# Nanobody substitutions against a DUF6888 protein

The target is a DUF6888 domain-containing protein from Nostocaceae.

Target sequence, possibly a single domain: MMYFIPVHTALVFMYPHPNIPTQEQALKFFLVCVDLSNLLLTIELVRLDARTNQIYILASKDIEILIYPNGYVRIL

Starting nanobody, numbered sequentially and not by an antibody scheme: QLQLVESGGGLVQAGGSMRLSCAASGSSDTAYAGWHRQAPGKQRELVAAIIFNKTIYDDSVKGRFTISRDNTKNTVYLQMNSLKVEDTAVYYCARRLDVLSSEGYWGQGTQVTVSS

Every structure and outcome here is a computational prediction, and none comes from an assay.

## The binder's CDR2 and CDR3 loops

In which direction does F52D+N53D push predicted binding?

Result: Nowhere; it stays about level. Two aspartates replace an aromatic ring and a neutral amide in the binder's CDR2. The nanobody finds no reliable placement with or without the added negative charge, so the starting design remains the parent sequence, the best so far and the basis of the next variant.

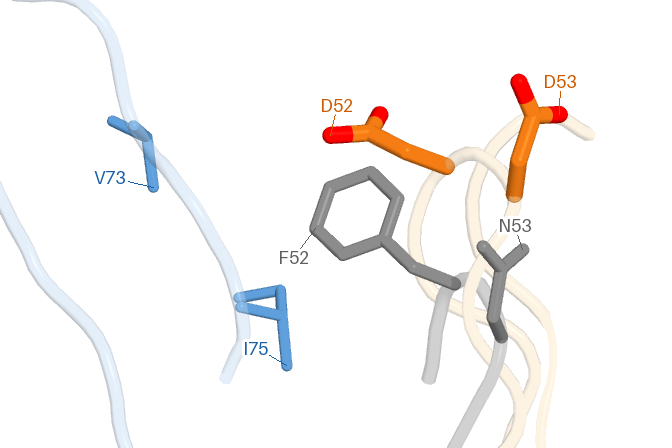
F52D+N53D is shown near target Val73 and Ile75, with old side chains in gray, new ones in orange and target residues in blue. In every panel, a dashed line is a polar contact in that particular model; the discussion ignores those that don't recur across predictions.

Is T55I+V99L something I'd regret ordering, going by the prediction?

Result: Not really; expected binding is essentially unchanged. Ile55 in CDR2 and Leu99 in CDR3 both add hydrophobic surface to the binder, but it still has no well-defined position on the target. Neither is carried forward from this variant.

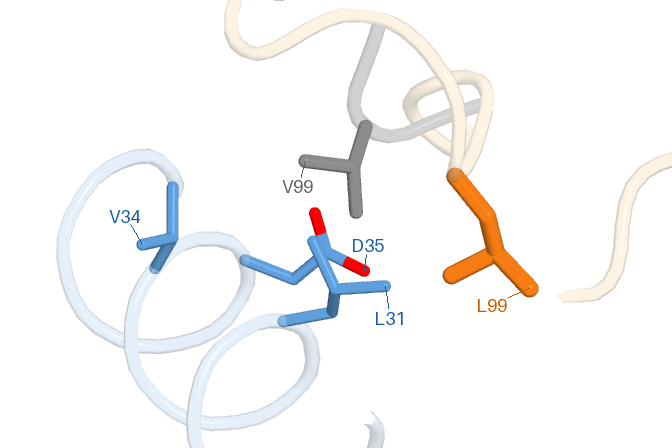
V99L is shown with target Leu31, Val34 and Asp35.

What's the likely effect of D58N+R96A?

Result: Likely no real change in computed binding. The binder gives up a negative charge in CDR2 and a long, positive side chain in CDR3. Its placement remains too uncertain to assign contacts, and the parent sequence stands.

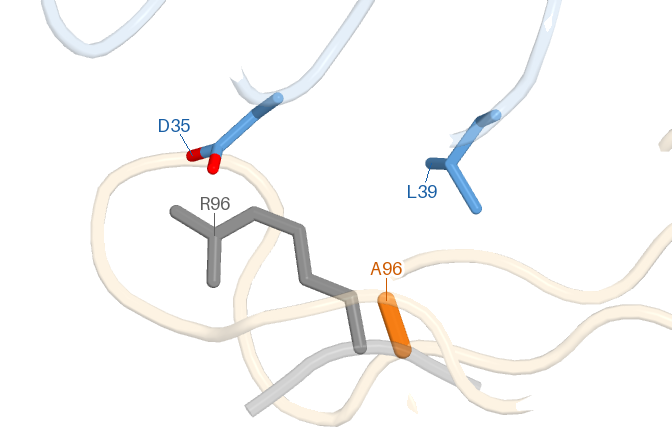
R96A is shown with target Asp35 and Leu39.

How does I56P+R96E change modelled affinity for the target?

Result: It probably leaves it about the same. Proline restricts the CDR2 backbone, while glutamate reverses the charge at binder position 96. No dependable complex emerges, and both are dropped.

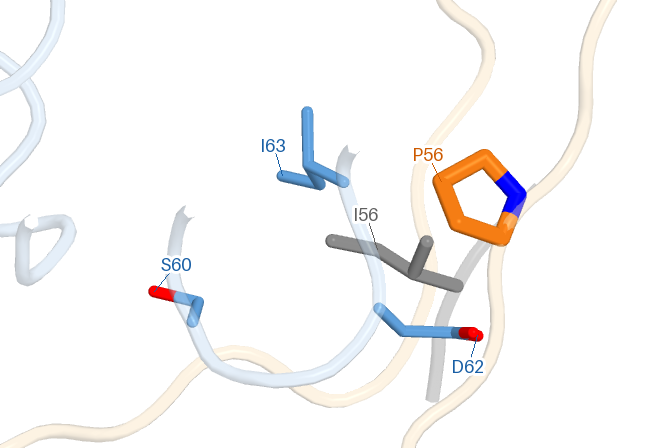
I56P appears with target Ser60, Asp62 and Ile63.

Is the R96K variant predicted to strengthen or weaken binding?

Result: Neither; predicted binding holds roughly steady, and the parent sequence stays. Lysine keeps the positive charge in CDR3 on a smaller group. With the binder still unsettled, this tie says little about what position 96 needs in a formed interface.

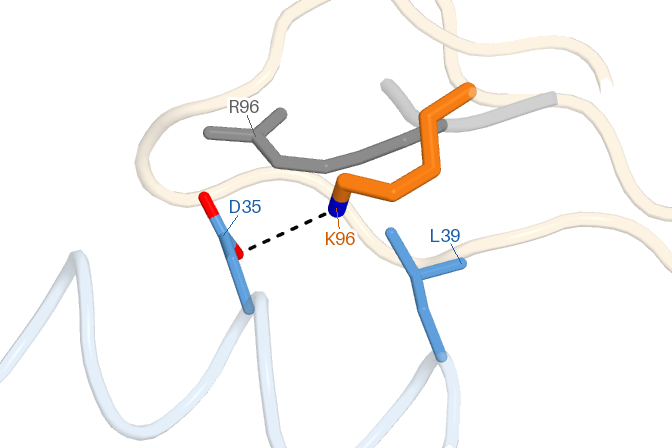
R96K appears with target Asp35 and Leu39.

## CDR3 and the helical surface around target Asp35

Which way does L100G move computed binding?

Result: Upward. With this CDR3 side chain removed, the binder takes up a defined position, and its Gly100 backbone hydrogen-bonds to target Asp35. Glycine's small size and conformational freedom may let the loop fit against the helix. This variant becomes the parent sequence.

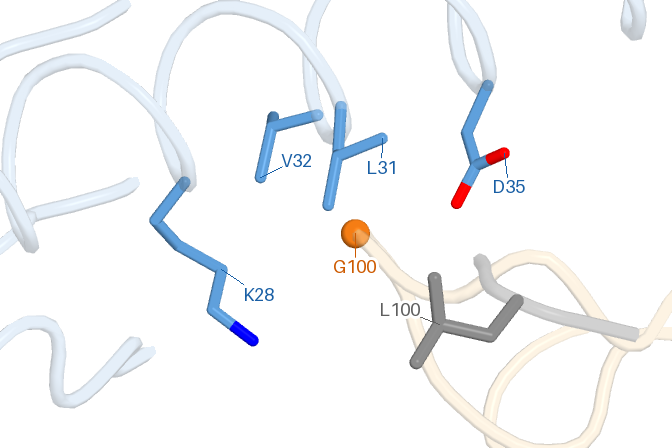
L100G is shown with target Lys28, Leu31, Val32 and Asp35, the old binder laid onto the new pose.

Would I regret ordering G100H+S101Y?

Result: Probably; predicted binding gets worse. In the parent sequence, binder Gly100 and Ser101 both make backbone hydrogen bonds to target Asp35. With two rings in their place, the binder no longer settles reliably. Crowding is a plausible cause, though either substitution could be responsible, and neither is kept.

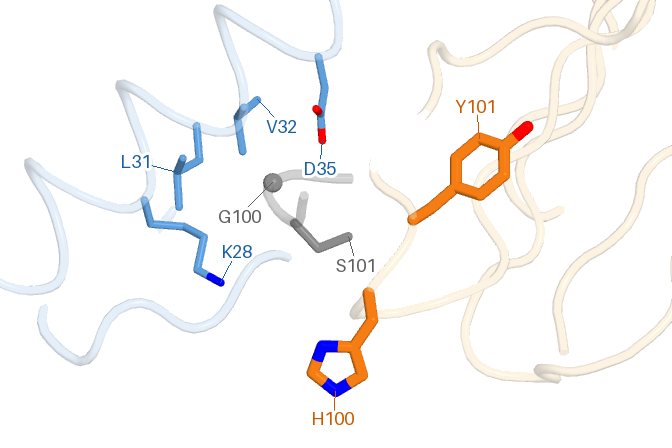
G100H+S101Y is laid onto the earlier design's pose, with target Lys28, Leu31, Val32 and Asp35.

What is S101N likely to do?

Result: Likely very little to modelled binding. Binder Asn101 makes the same backbone hydrogen bond to target Asp35 as serine does, and a main-chain contact can presumably tolerate either small polar side chain. The parent sequence keeps Ser101.

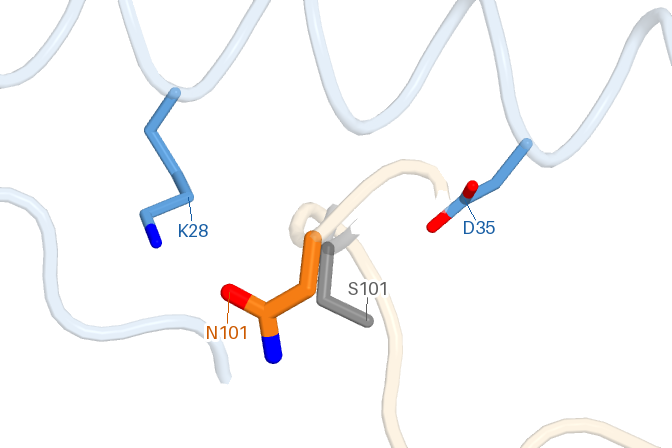
S101N is shown with target Lys28 and Asp35.

## The target's strands and neighbouring helical surface

How does V99L alter predicted affinity?

Result: It probably raises it, and by a large margin. Binder Val99 rests against target Val32 in a helix, whereas the longer leucine reaches Ile75 in a strand. Binder Tyr32, Ile51 and Phe52 also gain contacts with target Leu41, Ile75 and Leu76, respectively, while framework His36 loses a hydrogen bond to the backbone of target Leu39.

One extra carbon seems to help seat all three CDRs on hydrophobic surface. The same substitution brings no gain alongside T55I in the starting design, perhaps because it needs Gly100 to position the loop. Leu99 joins the parent sequence.

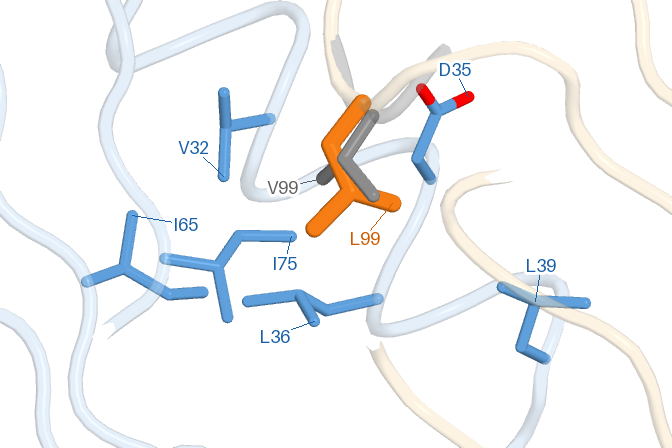
V99L is shown among target Val32, Asp35, Leu36, Leu39, Ile65 and Ile75.

Is I51M expected to tighten or loosen binding?

Result: Neither; the prediction is about the same. In CDR2, Ile51 lies against target Leu41, Ile63 and Ile75. Methionine retains the first two contacts, and its flexible nonpolar chain apparently covers enough of the patch to do a similar job. Ile51 stays.

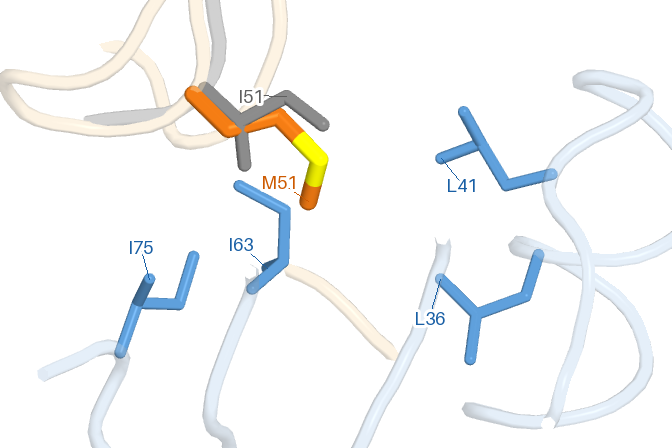
I51M is shown with target Leu36, Leu41, Ile63 and Ile75.

In which direction does R96K+G100L push modelled binding?

Result: Sharply downward, so the pair is discarded. Binder Lys96 preserves arginine's salt bridge to target Asp35 and its packing against Asp35 and Leu39. Binder Leu100 touches target Leu31 and Val32 and keeps the backbone hydrogen bond to Asp35, but loses the one to Lys28.

The three contacts that binder Tyr32, Ile51 and Phe52 gain with V99L also disappear. Bulk at position 100 may shift the binder off that surface, although this variant does not separate the two substitutions.

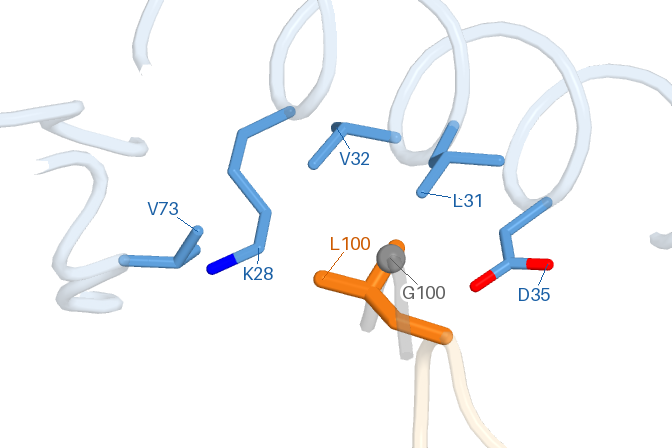
G100L is shown with target Lys28, Leu31, Val32, Asp35 and Val73.

## CDR3, its flanks and CDR1

Is R96K+G104I an order I'd regret?

Result: No, it improves predicted binding. Binder Gly104 has no lasting contact with the target, but isoleucine there leans on target Asn38 and Leu39. Binder Lys96 keeps its packing and salt bridge with target Asp35 while giving up arginine's contact with Leu39. The added nonpolar cover on the helix could explain the gain, but the credit belongs to the pair, and both enter the parent sequence.

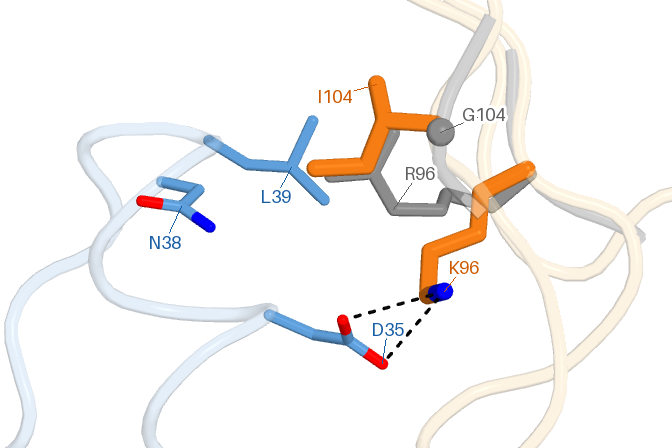
R96K+G104I is shown with target Asp35, Asn38 and Leu39.

What's the likely effect of D98N+G100L?

Result: Likely a large loss in computed binding. Binder Asp98 only grazes target Asp35, and asparagine makes no persistent contact. Leu100 retains glycine's backbone hydrogen bond to target Asp35 and again meets Leu31 and Val32.

Elsewhere, binder Tyr32 loses target Leu41, and binder His36 loses target Leu39 and Leu40. Binder Leu46 picks up Leu41, binder Lys54 hydrogen-bonds to the backbone of target Leu76, and binder Asp59 comes near the like-charged target Asp62. This suggests a less favorable seating, again in a variant with bulk at position 100. Neither substitution is retained.

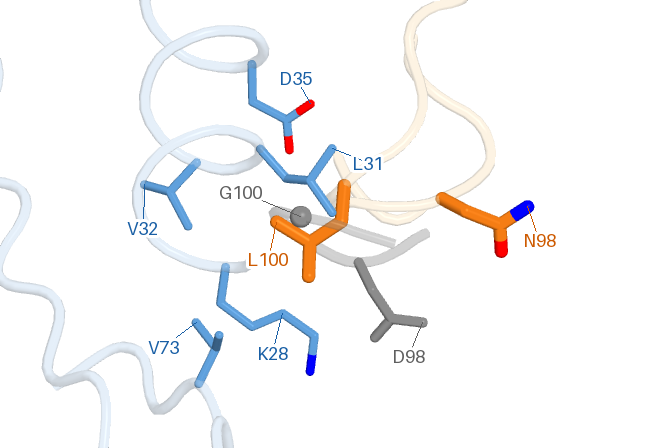
D98N+G100L appears with target Lys28, Leu31, Val32, Asp35 and Val73.

What does T30S+S102G do to expected affinity?

Result: It probably raises it, and both substitutions are carried forward. Binder position 30 in CDR1 has no stable target contact as either threonine or serine. In CDR3, Gly102 gives up serine's faint touch on target Asp35, and elsewhere binder Ile56 stops packing against target Ile63. These contacts do not explain the gain. A second glycine might ease the CDR3 turn, but that is conjecture.

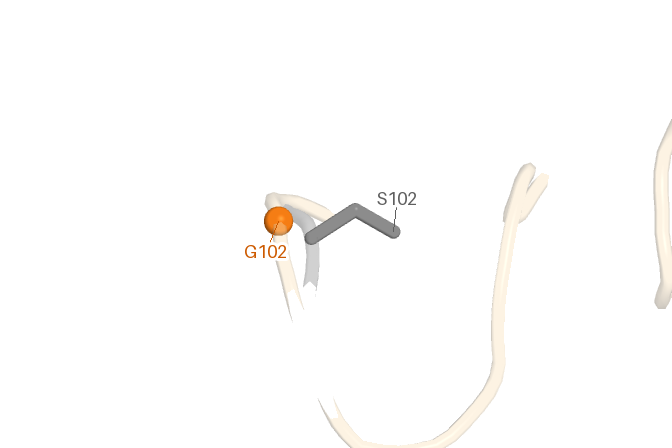
S102G is shown with no target residue close enough to draw.

Is A33M predicted to strengthen or weaken binding?

Result: Neither; predicted binding stays much the same. This CDR1 position makes no sustained target contact as alanine or methionine, so the longer chain seems to have nothing to grip. Binder Ile56 regains its contact with target Ile63 without evident benefit, and the parent sequence keeps Ala33.

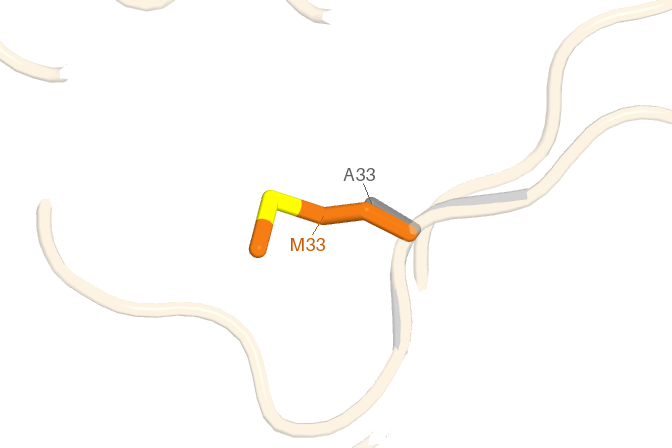
A33M is shown with no target residue near enough to include.

Which way does K96H+G100H send computed binding?

Result: Far downward. Binder His96 hydrogen-bonds to target Asp35 and contacts Leu39, but lysine's salt bridge is gone, as expected for a mostly neutral side chain. Binder His100 lies against target Lys28 and Val73, keeping the backbone hydrogen bond to Asp35 and losing the one to Lys28.

Binder Ser101 and Gly102 add backbone hydrogen bonds to Asp35, yet binder Ile51 parts from target Ile75 and binder Leu99 from target Ile65. The extra hydrogen bonds apparently cannot make up for the lost charge pairing and hydrophobic packing. Either substitution may contribute, and both are dropped.

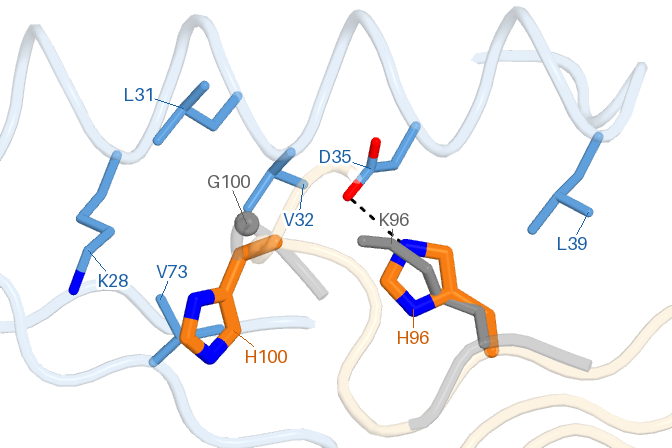
K96H+G100H is shown with target Lys28, Leu31, Val32, Asp35, Leu39 and Val73.

## The surface around target Ile63 and Ile75

Would ordering F52W+I56V be cause for regret?

Result: Not really; modelled binding is about unchanged. In CDR2, Phe52 contacts target Ile75 and Leu76, while the larger tryptophan holds only Ile75. Binder Ile56 merely brushes target Leu41 and Ser60, whereas valine sits against Ser60 and Ile63. The changes may offset each other, or each may matter little. The parent sequence stands.

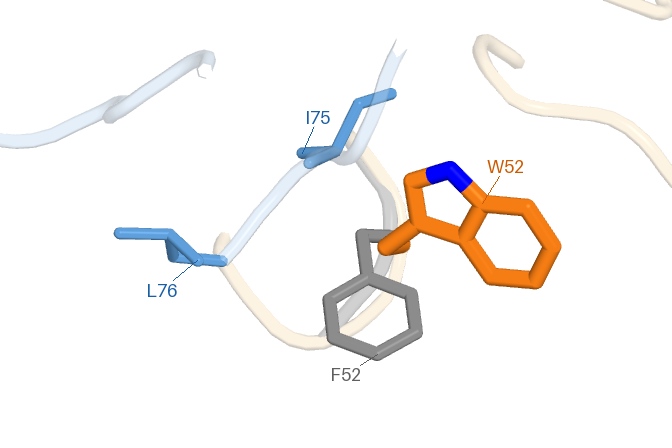
F52W is shown with target Ile75 and Leu76.

What is the likely consequence of L99Y+S101N?

Result: Likely a loss in predicted binding. Binder Leu99 nestles against target Ile65 and Ile75. Tyrosine keeps Ile75 but trades Ile65 for target Val32, Asp35 and Leu36. Binder position 101 only skims target Lys28 and Asp35 in either form. Since S101N alone is neutral in an earlier parent sequence, the likelier cause is a large, polar-tipped ring fitting this aliphatic patch poorly. Neither substitution is adopted.

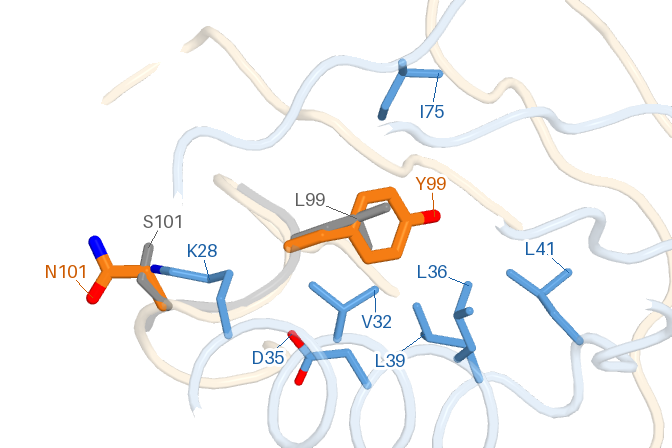
L99Y+S101N is shown with target Lys28, Val32, Asp35, Leu36, Leu39, Leu41 and Ile75.

## The whole interface

The best design overall carries T30S+R96K+V99L+L100G+S102G+G104I. It is predicted to bind far better than the starting nanobody, through a confidently modelled interface.

Its sequence is: QLQLVESGGGLVQAGGSMRLSCAASGSSDSAYAGWHRQAPGKQRELVAAIIFNKTIYDDSVKGRFTISRDNTKNTVYLQMNSLKVEDTAVYYCARKLDLGSGEIYWGQGTQVTVSS

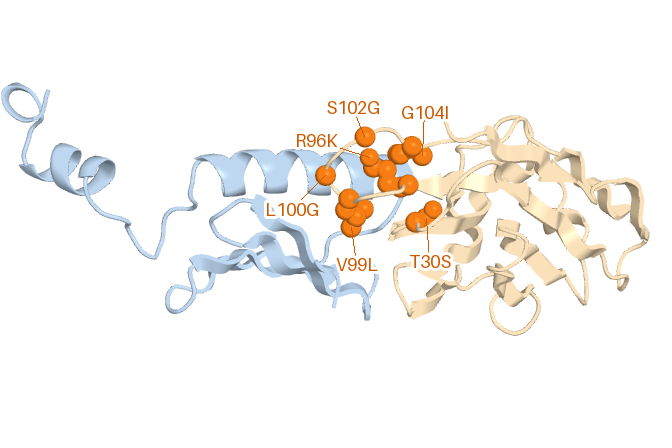
The final complex is shown with the target in pale blue, the binder in pale orange and the side chains that differ from the start as orange spheres.

What does this target want from a binder?

On the helical surface, the predictions favor a positive side chain at binder position 96 to pair with target Asp35, and glycine at 100, whose backbone bonds to target Lys28 and Asp35. Binder Ile104, favored together with Lys96, covers target Asn38 and Leu39. Ser30 and Gly102 help as a pair without steady contacts of their own.

On the strands and nearby loops, they favor hydrophobic packing, above all leucine at binder position 99 against target Ile65 and Ile75. Position 51 accepts isoleucine or methionine against target Leu41 and Ile63, and an aromatic ring at 52 meets target Ile75. Binder Tyr32, His36 and Arg44 together cover target Leu39 through Leu41, while binder Lys54 hydrogen-bonds to the backbone of target Asp62.

The predictions argue against leucine or histidine at binder position 100. On the evidence of paired substitutions only, they also discourage tyrosine at 99 and giving up the salt bridge at 96. They do not favor new local contacts that come at the cost of hydrophobic packing across the rest of the interface.